Target, an HPt domain-containing protein from Rhizobiales bacterium UBA3134: MEYSMIELDVLDRNTFGDRQLRDEVLGLFRQQSLELMARLEATTSATDWKISAHKLKGSALGIGAQTVAQLAAQVEQAFFSDNLSSRDAALAPLRRAVEATNREISGLLA

Starting binder, an 88-residue minibinder: STEERIERLIELVDRLLALVGGDPDVAIQIQQLRRLREEFERALELDPEAREERFEELKEQFLDIVEQIADYNPGNEEVQEIAAEVAQ

Predicted starting complex, target first:
């Protein structure tokens, strides 16, 4: 499998070349990203939407997941819509990026 | 001296951990900070030339981490003050 969602040099630098720390922060990201995506998909609050996207951006930066960070930043800046279909469409690229990133994490942790 | 600068940054790591150490939203950054503190302490044991080089690497890593925490905590003056001091 090709590892393209995580910048491995950034991940290595952020974890001081320590494999145990790397695996720990990757596990934390996988847990947090799934929780935050669920919150984004379920929320009815513009404030919660913005906070959840912001948190996902920060978590992604911590492990070098640049695509998730960029897409989370875009969701954070987007206007929150009362239309559920519009919200789902806005989240689709981010959802796909989180899924692809977590697939790469599973390969790294294996 | 570089030693004094490292000791100051260790103090700032400890202060930052006290402010955010229980916040699950920055759990990744908390783990990185705990290790960074250890790396600063190890740097104090290096020869002066190696210590200077290691300090610059670790300071940049600290700046990245503290900026992430500060970005999440825009209303927390103590976190913002720590971020500003690290940037110097």
């Amino acid at each position: 499998m090709e590892y393209s969602m995580i910048e491995l040099d950034v991940l290595d630098r952020n974890t001081f070349g320590d494999r145990q720390l790397r695996d720990e922060v990757l596990g934390l990201f996988r847990q947090q990203s799934l929780e935050l995506m669920a919150r984004l998909e379920a929320t009815t609050s513009a404030t919660d939407w913005k906070i959840s996207a912001h948190k996902l951006k920060g978590s992604a930066l911590g492990i070098g997941a640049q695509t998730v960070a960029q897409l989370a930043a875009q969701v954070e800046q987007a206007f929150f819509s009362d239309n559920l279909s519009s919200r789902d469409a806005a989240l689709a690229p981010l959802r796909r990026a989180v899924e692809a990133t977590n697939r790469e994490i599973s390969g790294l942790l294996a | 001296s570089t030693e004094e600068r490292i000791e100051r940054l260790i103090e700032l790591v400890d202060r930052l951990l006290a402010l955010v150490g229980g916040d699950p939203d920055v759990a990744i950054q908390i783990q990185q900070l705990r290790r960074l503190r250890e790396e600063f302490e190890r740097a104090l044991e290096l020869d002066p030339e190696a210590r200077e080089e290691r300090f610059e690497e670790l300071k940049e890593q600290f700046l990245d981490i503290v900026e992430q925490i500060a970005d999440y905590n825009p209303g927390n003056e103590e976190v913002q003050e720590i971020a500003a001091e690290v940037a110097q």

The site on the target was mostly helical. It held a hydrophobic patch of Leu21, Val25, Leu28 and Phe29, a loop carrying Phe16 and Asp18 just beyond Arg13 and Asn14, and a stretch from His54 to Gly62. The binder faced it with helix 2, the preceding loop and helix 3.

All structures and outcomes here were computed, and none was checked by experiment. Each trial edited the best design so far, called the baseline.

## Trial 1: Arg35Lys/Leu36His/Glu39Asp

Scoring of Arg35Lys/Leu36His/Glu39Asp placed the binder far below the baseline in predicted binding. All three original side chains had rested against target Phe16, and Arg35 had also touched target Leu21 and formed a salt bridge with Asp18. The variant had no reliable pose, so its new contacts were unknown.

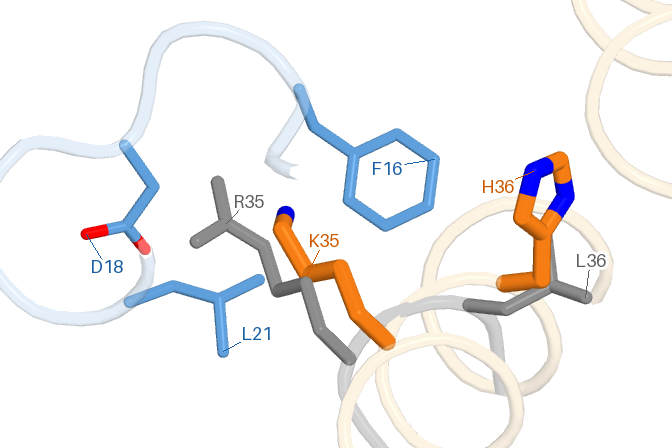
Arg35Lys and Leu36His near target Phe16, Asp18 and Leu21, with old side chains gray, new ones orange and target residues blue. Each close-up shows one of several predicted models, with close polar atoms joined by dashes; only those that persist from model to model count as bonds in the text.

## Trial 2: Ala27Asn/Leu36Thr/Gln68Lys

All told, the Ala27Asn/Leu36Thr/Gln68Lys variant was predicted to bind much more weakly. Asn27 still met target Leu28, and Lys68 settled against target Leu61, but Thr36 only grazed target Phe16. Shortening the leucine may have left that aromatic ring poorly covered.

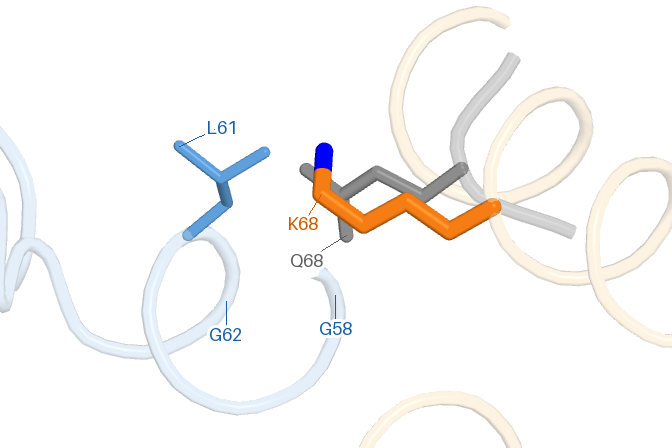
Gln68Lys beside target Gly58, Leu61 and Gly62.

## Trial 3: Glu39Tyr

With Glu39Tyr, the binder ended up binding worse in the model. Tyrosine kept the contact with target Phe16 and added a hydrogen bond to target Asp18, while binder Gln32 lost its bond to the target's Gly62 backbone. The larger ring may have gained one bond by disturbing the fit elsewhere.

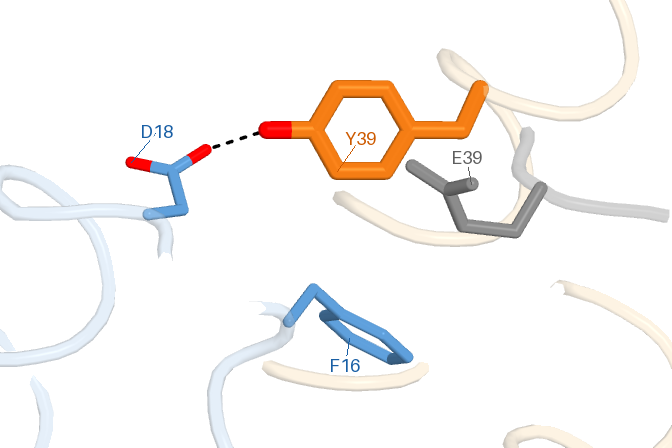
Glu39Tyr beside target Phe16 and Asp18.

## Trial 4: Gln32Glu/Gln61Arg/Asp64Glu/Asp71Arg

When Gln32Glu/Gln61Arg/Asp64Glu/Asp71Arg was assessed, it was predicted to perform much like the baseline, which was retained. Glu32 lost the hydrogen bonds to the target's Asn14 and Gly62 backbones. Arg61 left target Arg13 and Phe16 for Asn14, and Glu64 preserved a salt bridge to target Arg13. Arg71 put positive charge near target Lys57, formerly a salt-bridge partner. These mostly unfavorable changes did not explain the tie.

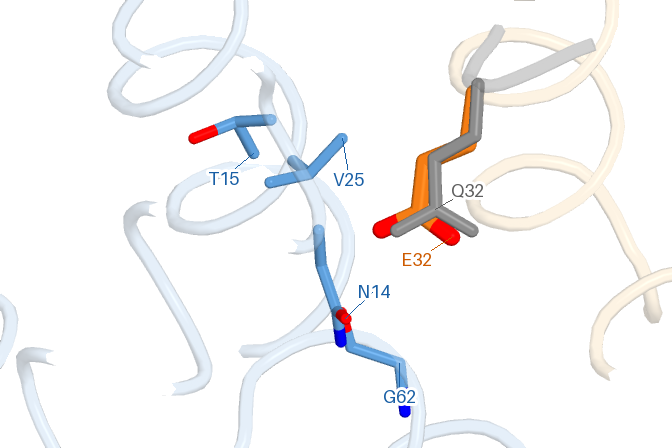
Gln32Glu among target Asn14, Thr15, Val25 and Gly62.

## Trial 5: Asp71Ser

Asp71Ser was predicted to enhance affinity and became the baseline. Serine still touched and hydrogen-bonded to target His54, but gave up a backbone bond there and the salt bridge to target Lys57. Binder Gln32 lost its bond to target Gly62, while binder Asp25 gained a backbone bond to target Gln32 and a salt bridge to target Arg39. The benefit may have come from a shift across the whole interface.

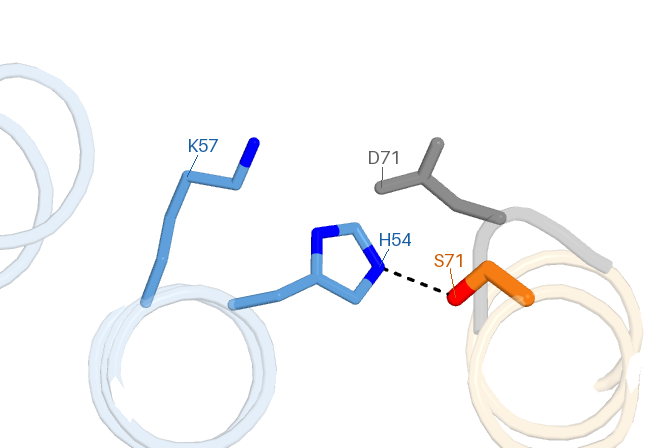
Asp71Ser beside target His54 and Lys57.

## Trial 6: Ala27Glu/Leu36Trp/Leu58Phe/Ser71Asp

Scoring put Ala27Glu/Leu36Trp/Leu58Phe/Ser71Asp far below the baseline in predicted binding. No dependable complex emerged. Charge replaced the alanine against target Leu28, two large rings replaced leucines near target Phe16, and the aspartate returned by target His54. Both crowding and misplaced charge were plausible causes.

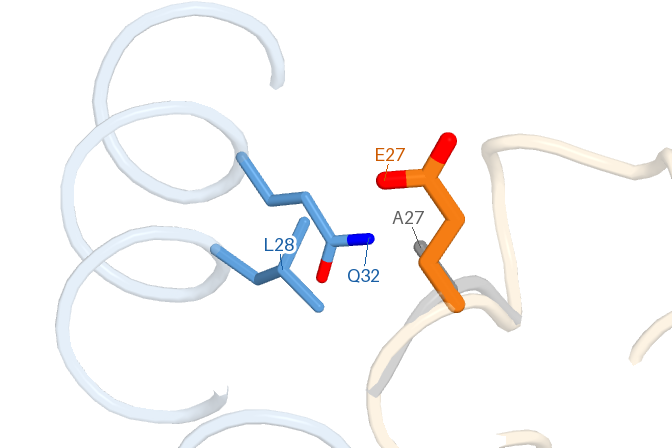
Ala27Glu near target Leu28 and Gln32.

## Trial 7: Arg35Val/Gln61Asn/Ser71Asp

Overall, the Arg35Val/Gln61Asn/Ser71Asp variant was expected to bind more weakly. Val35 kept target Phe16 and Leu21 but lost Asp18. Asn61 lost the hydrogen bond to the target's Arg13 backbone, and Asp71 hardly reached target His54. Binder Leu58 closed on target Phe16, but binder Asp25 shed its recently gained contacts, leaving several possible causes.

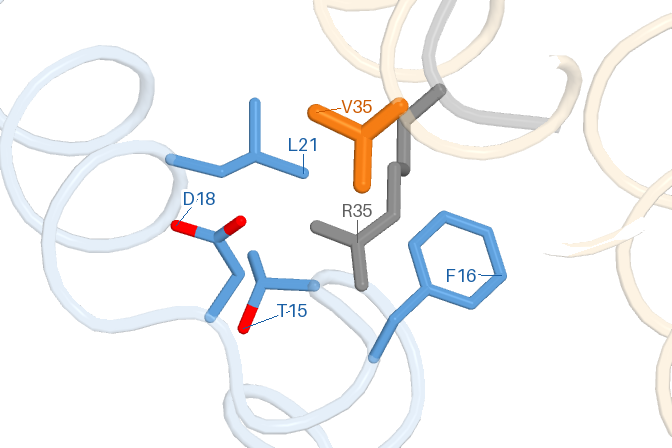
Arg35Val near target Thr15, Phe16, Asp18 and Leu21.

## Trial 8: Leu36Tyr/Glu39Phe/Tyr72Leu

As for Leu36Tyr/Glu39Phe/Tyr72Leu, predicted binding ended up far worse. The model could not place this binder confidently. Two new rings may have crowded target Phe16, while leucine lacked the hydroxyl available to Tyr72, which had hydrogen-bonded to the target's Lys55 backbone.

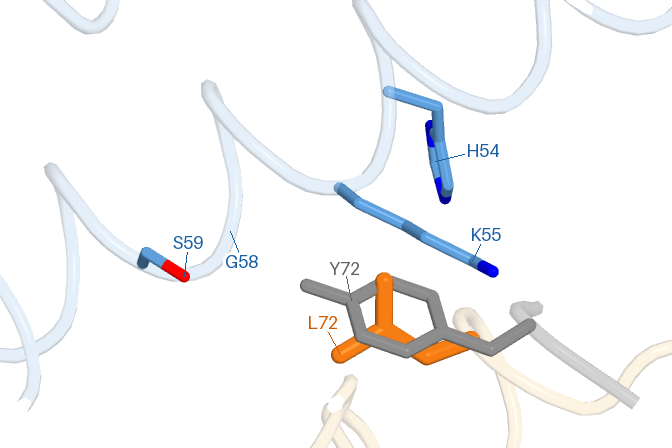
Tyr72Leu near target His54, Lys55, Gly58 and Ser59.

## Trial 9: Gln61Asn

Assessed alone, Gln61Asn was predicted to underperform the baseline by a wide margin. Asparagine still touched target Phe16 but, one methylene shorter, no longer bonded to the target's Arg13 backbone, suggesting that reach mattered here. Binder Gln32 regained its bond to target Gly62, while binder Asp25 lost target Gln32 and Arg39. The milder drop in trial 7 suggested that the cost depended on accompanying edits.

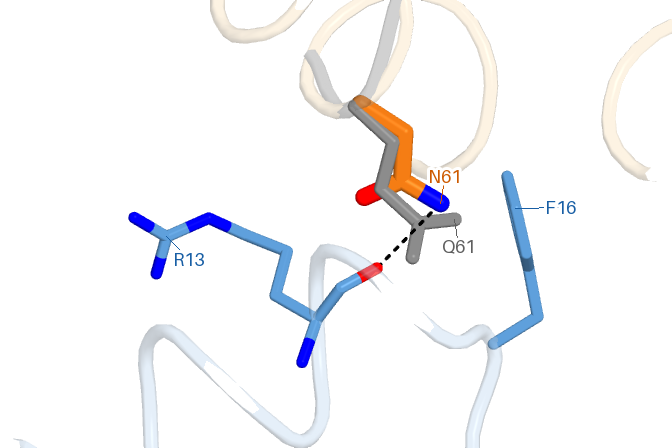
Gln61Asn beside target Arg13 and Phe16, with the old binder laid onto the new pose.

## Trial 10: Tyr72Glu

Tyr72Glu was an affinity-reducing change in the prediction. Glutamate touched target Lys55 without forming a salt bridge, and lost the tyrosine's backbone bond to it and its packing on target His54. Binder Ser71 also loosened from target His54, and binder Asp25 lost target Arg39. A nearby opposite charge apparently could not make up for the lost packing.

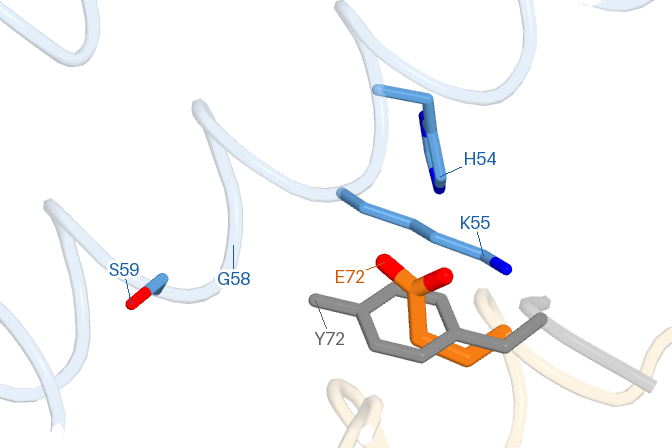
Tyr72Glu near target His54, Lys55, Gly58 and Ser59.

## Trial 11: Asp25Met/Ile28Leu/Gln31Pro

Scoring of Asp25Met/Ile28Leu/Gln31Pro left its predicted binding far below the baseline. Met25 forfeited the salt bridges to target Arg39 and Lys55, and binder residues 27 and 28 both lost target Leu28. Pro31 touched more of the target than glutamine had, but proline lacks the backbone NH that a helix needs and may have distorted helix 2.

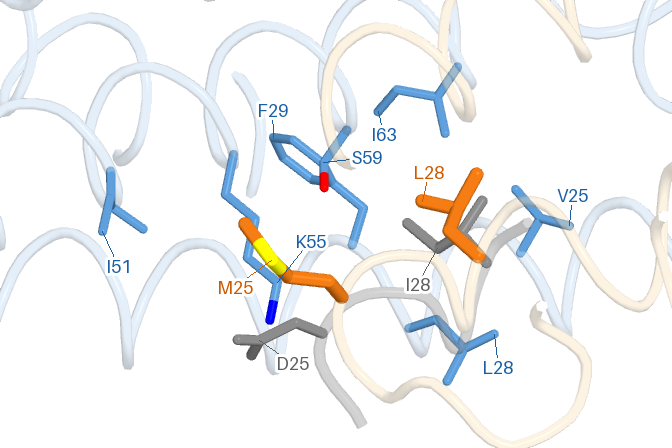
Ile28Leu and Asp25Met near target Val25, Leu28, Phe29, Lys55 and Ser59.

## Trial 12: Gln29Arg/Gln31Ala/Arg35Val

Taken together, Gln29Arg/Gln31Ala/Arg35Val was predicted to bind more strongly, and all three edits entered the baseline. Arg29 bonded to the target's Gly58 backbone, where the glutamine no longer held a steady contact. Ala31 drew back from target Glu24. Val35 dropped the bridge to target Asp18 but kept Phe16 and Leu21, which suited its nonpolar side chain.

Binder Leu58 also closed on target Phe16, although binder Asp25 lost target Gln32 and Arg39. Smaller side chains may have let the helices settle better, but no single edit could be credited.

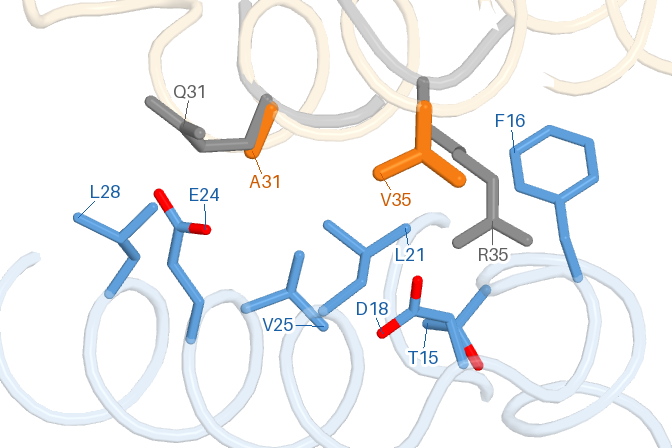
Arg35Val and Gln31Ala near target Phe16, Asp18, Leu21 and Glu24.

## Trial 13: Ile28Leu/Glu39Lys/Glu60Leu

With Ile28Leu/Glu39Lys/Glu60Leu, modelled binding ended up much worse. Isoleucine had nestled against target Val25, Leu28, Phe29 and Ser59, whereas leucine kept only Val25. Lys39 still met target Phe16, and position 60 stayed out of contact. The differently branched leucine was the likeliest cause, though it was not isolated.

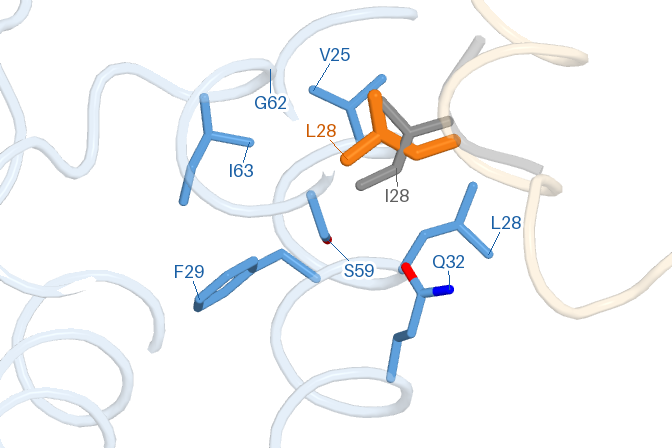
Ile28Leu among target Val25, Leu28, Phe29 and Ser59.

## Trial 14: Ile28Asn/Arg29Tyr/Asp64Tyr/Ser71Asn

On assessment, Ile28Asn/Arg29Tyr/Asp64Tyr/Ser71Asn fell far short of the baseline in predicted binding. Polar Asn28, a poor match for a hydrophobic patch, retained only target Val25. Tyr29 preserved the bond to target Gly58, Tyr64 merely brushed the target, and Asn71 lost the hydrogen bond to target His54. Binder Gln32 also lost its bond to target Asn14.

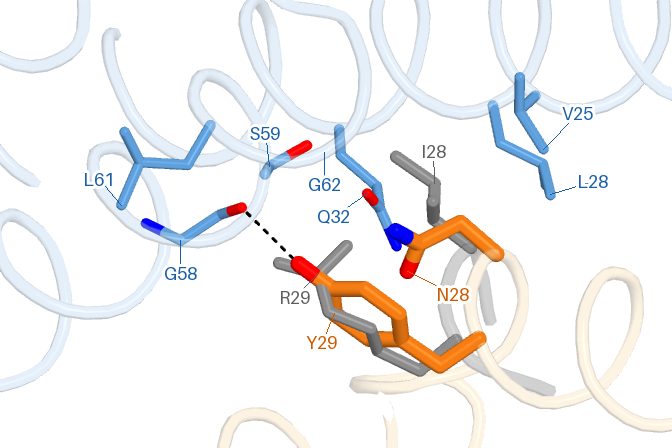
Ile28Asn and Arg29Tyr near target Val25, Leu28, Gly58 and Ser59.

## Trial 15: Gln32Glu

Gln32Glu alone was predicted to reduce affinity sharply. Glutamate touched target Asn14 but lost the backbone hydrogen bond, and binder Arg29 lost its bond to target Gly58, despite added packing around target Gly62. A carboxylate cannot donate a hydrogen bond and is costly to bury. The same edit had been tolerated amid others in trial 4, so any such penalty seemed to depend on context.

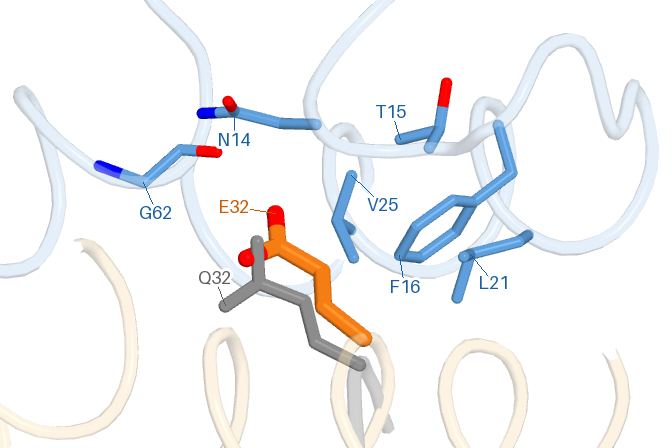
Gln32Glu near target Asn14, Phe16, Val25 and Gly62.

## Trial 16: Ala31Leu/Gln32Leu/Arg34Lys/Val35Ile

Scoring placed Ala31Leu/Gln32Leu/Arg34Lys/Val35Ile far below the baseline in predicted binding. Its pose was too uncertain to interpret. Leu31 and Ile35 added bulk facing target Leu21, and Leu32 removed the amide that had bonded to target Asn14, while Arg34 had held no steady contact. This helix face may have become overfilled.

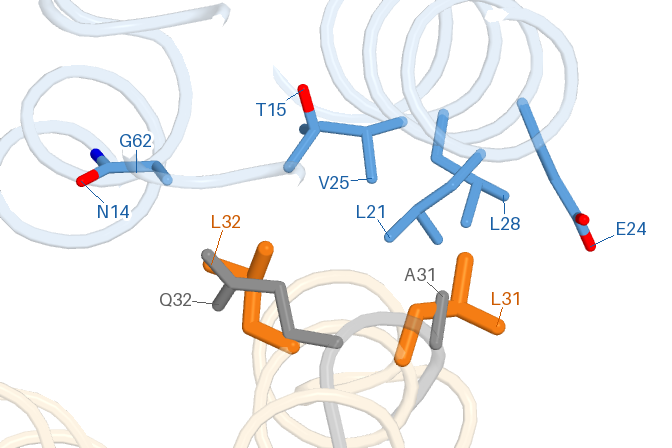
Gln32Leu and Ala31Leu near target Asn14, Leu21, Glu24, Val25 and Gly62.

## Trial 17: Gln32Met/Ser71Asp/Tyr72Met/Gln88Gly

All told, the Gln32Met/Ser71Asp/Tyr72Met/Gln88Gly variant was predicted to bind more strongly and became the baseline. Met32 traded a hydrogen bond for packing against target Asn14 and Gly62, a fit that may have suited its flexible, uncharged chain. Asp71 kept the bond to target His54, and Met72 retained only packing on target Lys55. Gly88 made no steady contact. The gain belonged to the set, which included reversing the previously helpful Asp71Ser.

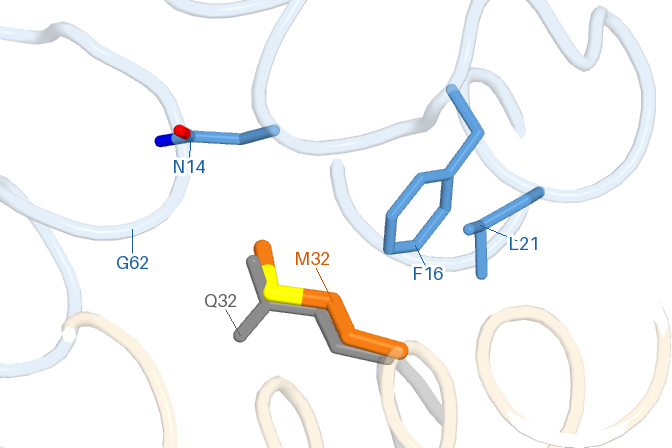
Gln32Met among target Asn14, Phe16, Leu21 and Gly62.

## Trial 18: Asp25Glu/Ile28Val/Ala31Tyr/Gln68Glu

As for Asp25Glu/Ile28Val/Ala31Tyr/Gln68Glu, the binder ended up far worse in predicted binding. No trustworthy pose was found. The edits lengthened the partner of target Lys55, shortened the isoleucine in the hydrophobic patch, put a large ring by target Leu21 and added charge near target Leu61. Their effects could not be separated.

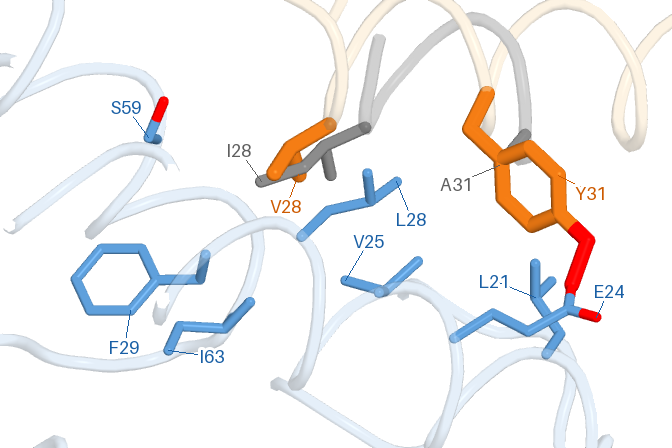
Ile28Val and Ala31Tyr near target Leu21, Glu24, Val25, Leu28 and Phe29.

## Trial 19: Asp25Gln/Val35Tyr/Leu36Met/Met72Trp

Once assessed, Asp25Gln/Val35Tyr/Leu36Met/Met72Trp was predicted to trail the baseline badly. Neutral Gln25 lost the salt bridge to target Lys55, and Trp72 moved from that lysine to target His54 and Gly58. Tyr35 and Met36 both touched target Phe16, but binder Glu39 and Leu58 lost it, and binder Met32 left target Gly62. The added bulk may have pushed the surfaces apart.

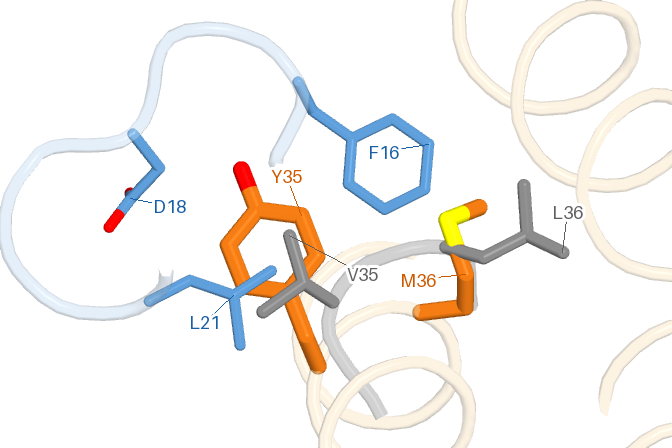
Val35Tyr and Leu36Met near target Phe16, Asp18 and Leu21.

## The final design

The best design came from trial 17 and was predicted to bind far better than the start, with a confidently modelled interface. It carried Gln29Arg/Gln31Ala/Gln32Met/Arg35Val/Tyr72Met/Gln88Gly, with position 71 back at aspartate.

Final sequence: STEERIERLIELVDRLLALVGGDPDVAIRIAMLRVLREEFERALELDPEAREERFEELKEQFLDIVEQIADMNPGNEEVQEIAAEVAG

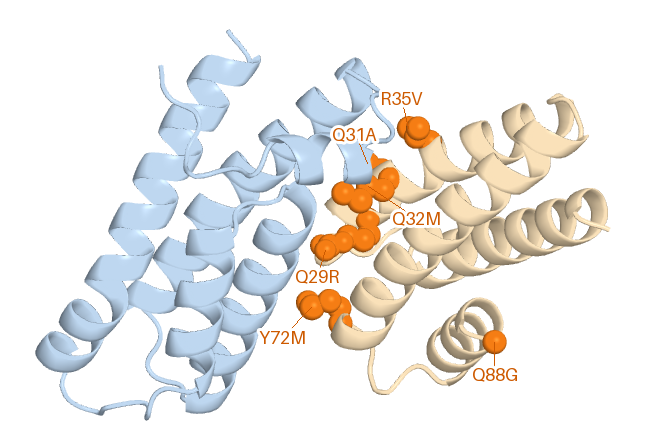
The final complex, with the target pale blue, the binder pale orange and side chains that differ from the start as orange spheres.

The predictions favored a close hydrophobic fit at two places. Binder Ile28 sat against target Val25, Leu28, Phe29 and Ser59, with Ala27 alongside. Binder Val35, Leu36, Glu39, Leu58 and Gln61 surrounded target Phe16. Every variant that replaced Ile28 or Leu36 fared far worse, although always with other edits present. The best combination also had a small residue at binder position 31 and flexible methionines at 32 and 72.

Around this core, the predictions favored polar groups with the right reach. Binder Gln61 and Arg29 bonded to the target's backbone at Arg13 and Gly58, and aspartate or serine at binder position 71 bonded to target His54. Binder Asp25 paired with target Lys55, and binder Arg34 with target Glu24.

They generally disfavored extra aromatic bulk around target Phe16, a shorter side chain at binder position 61, loss of the aspartate at 25, and glutamate introduced alone at 32 or 72.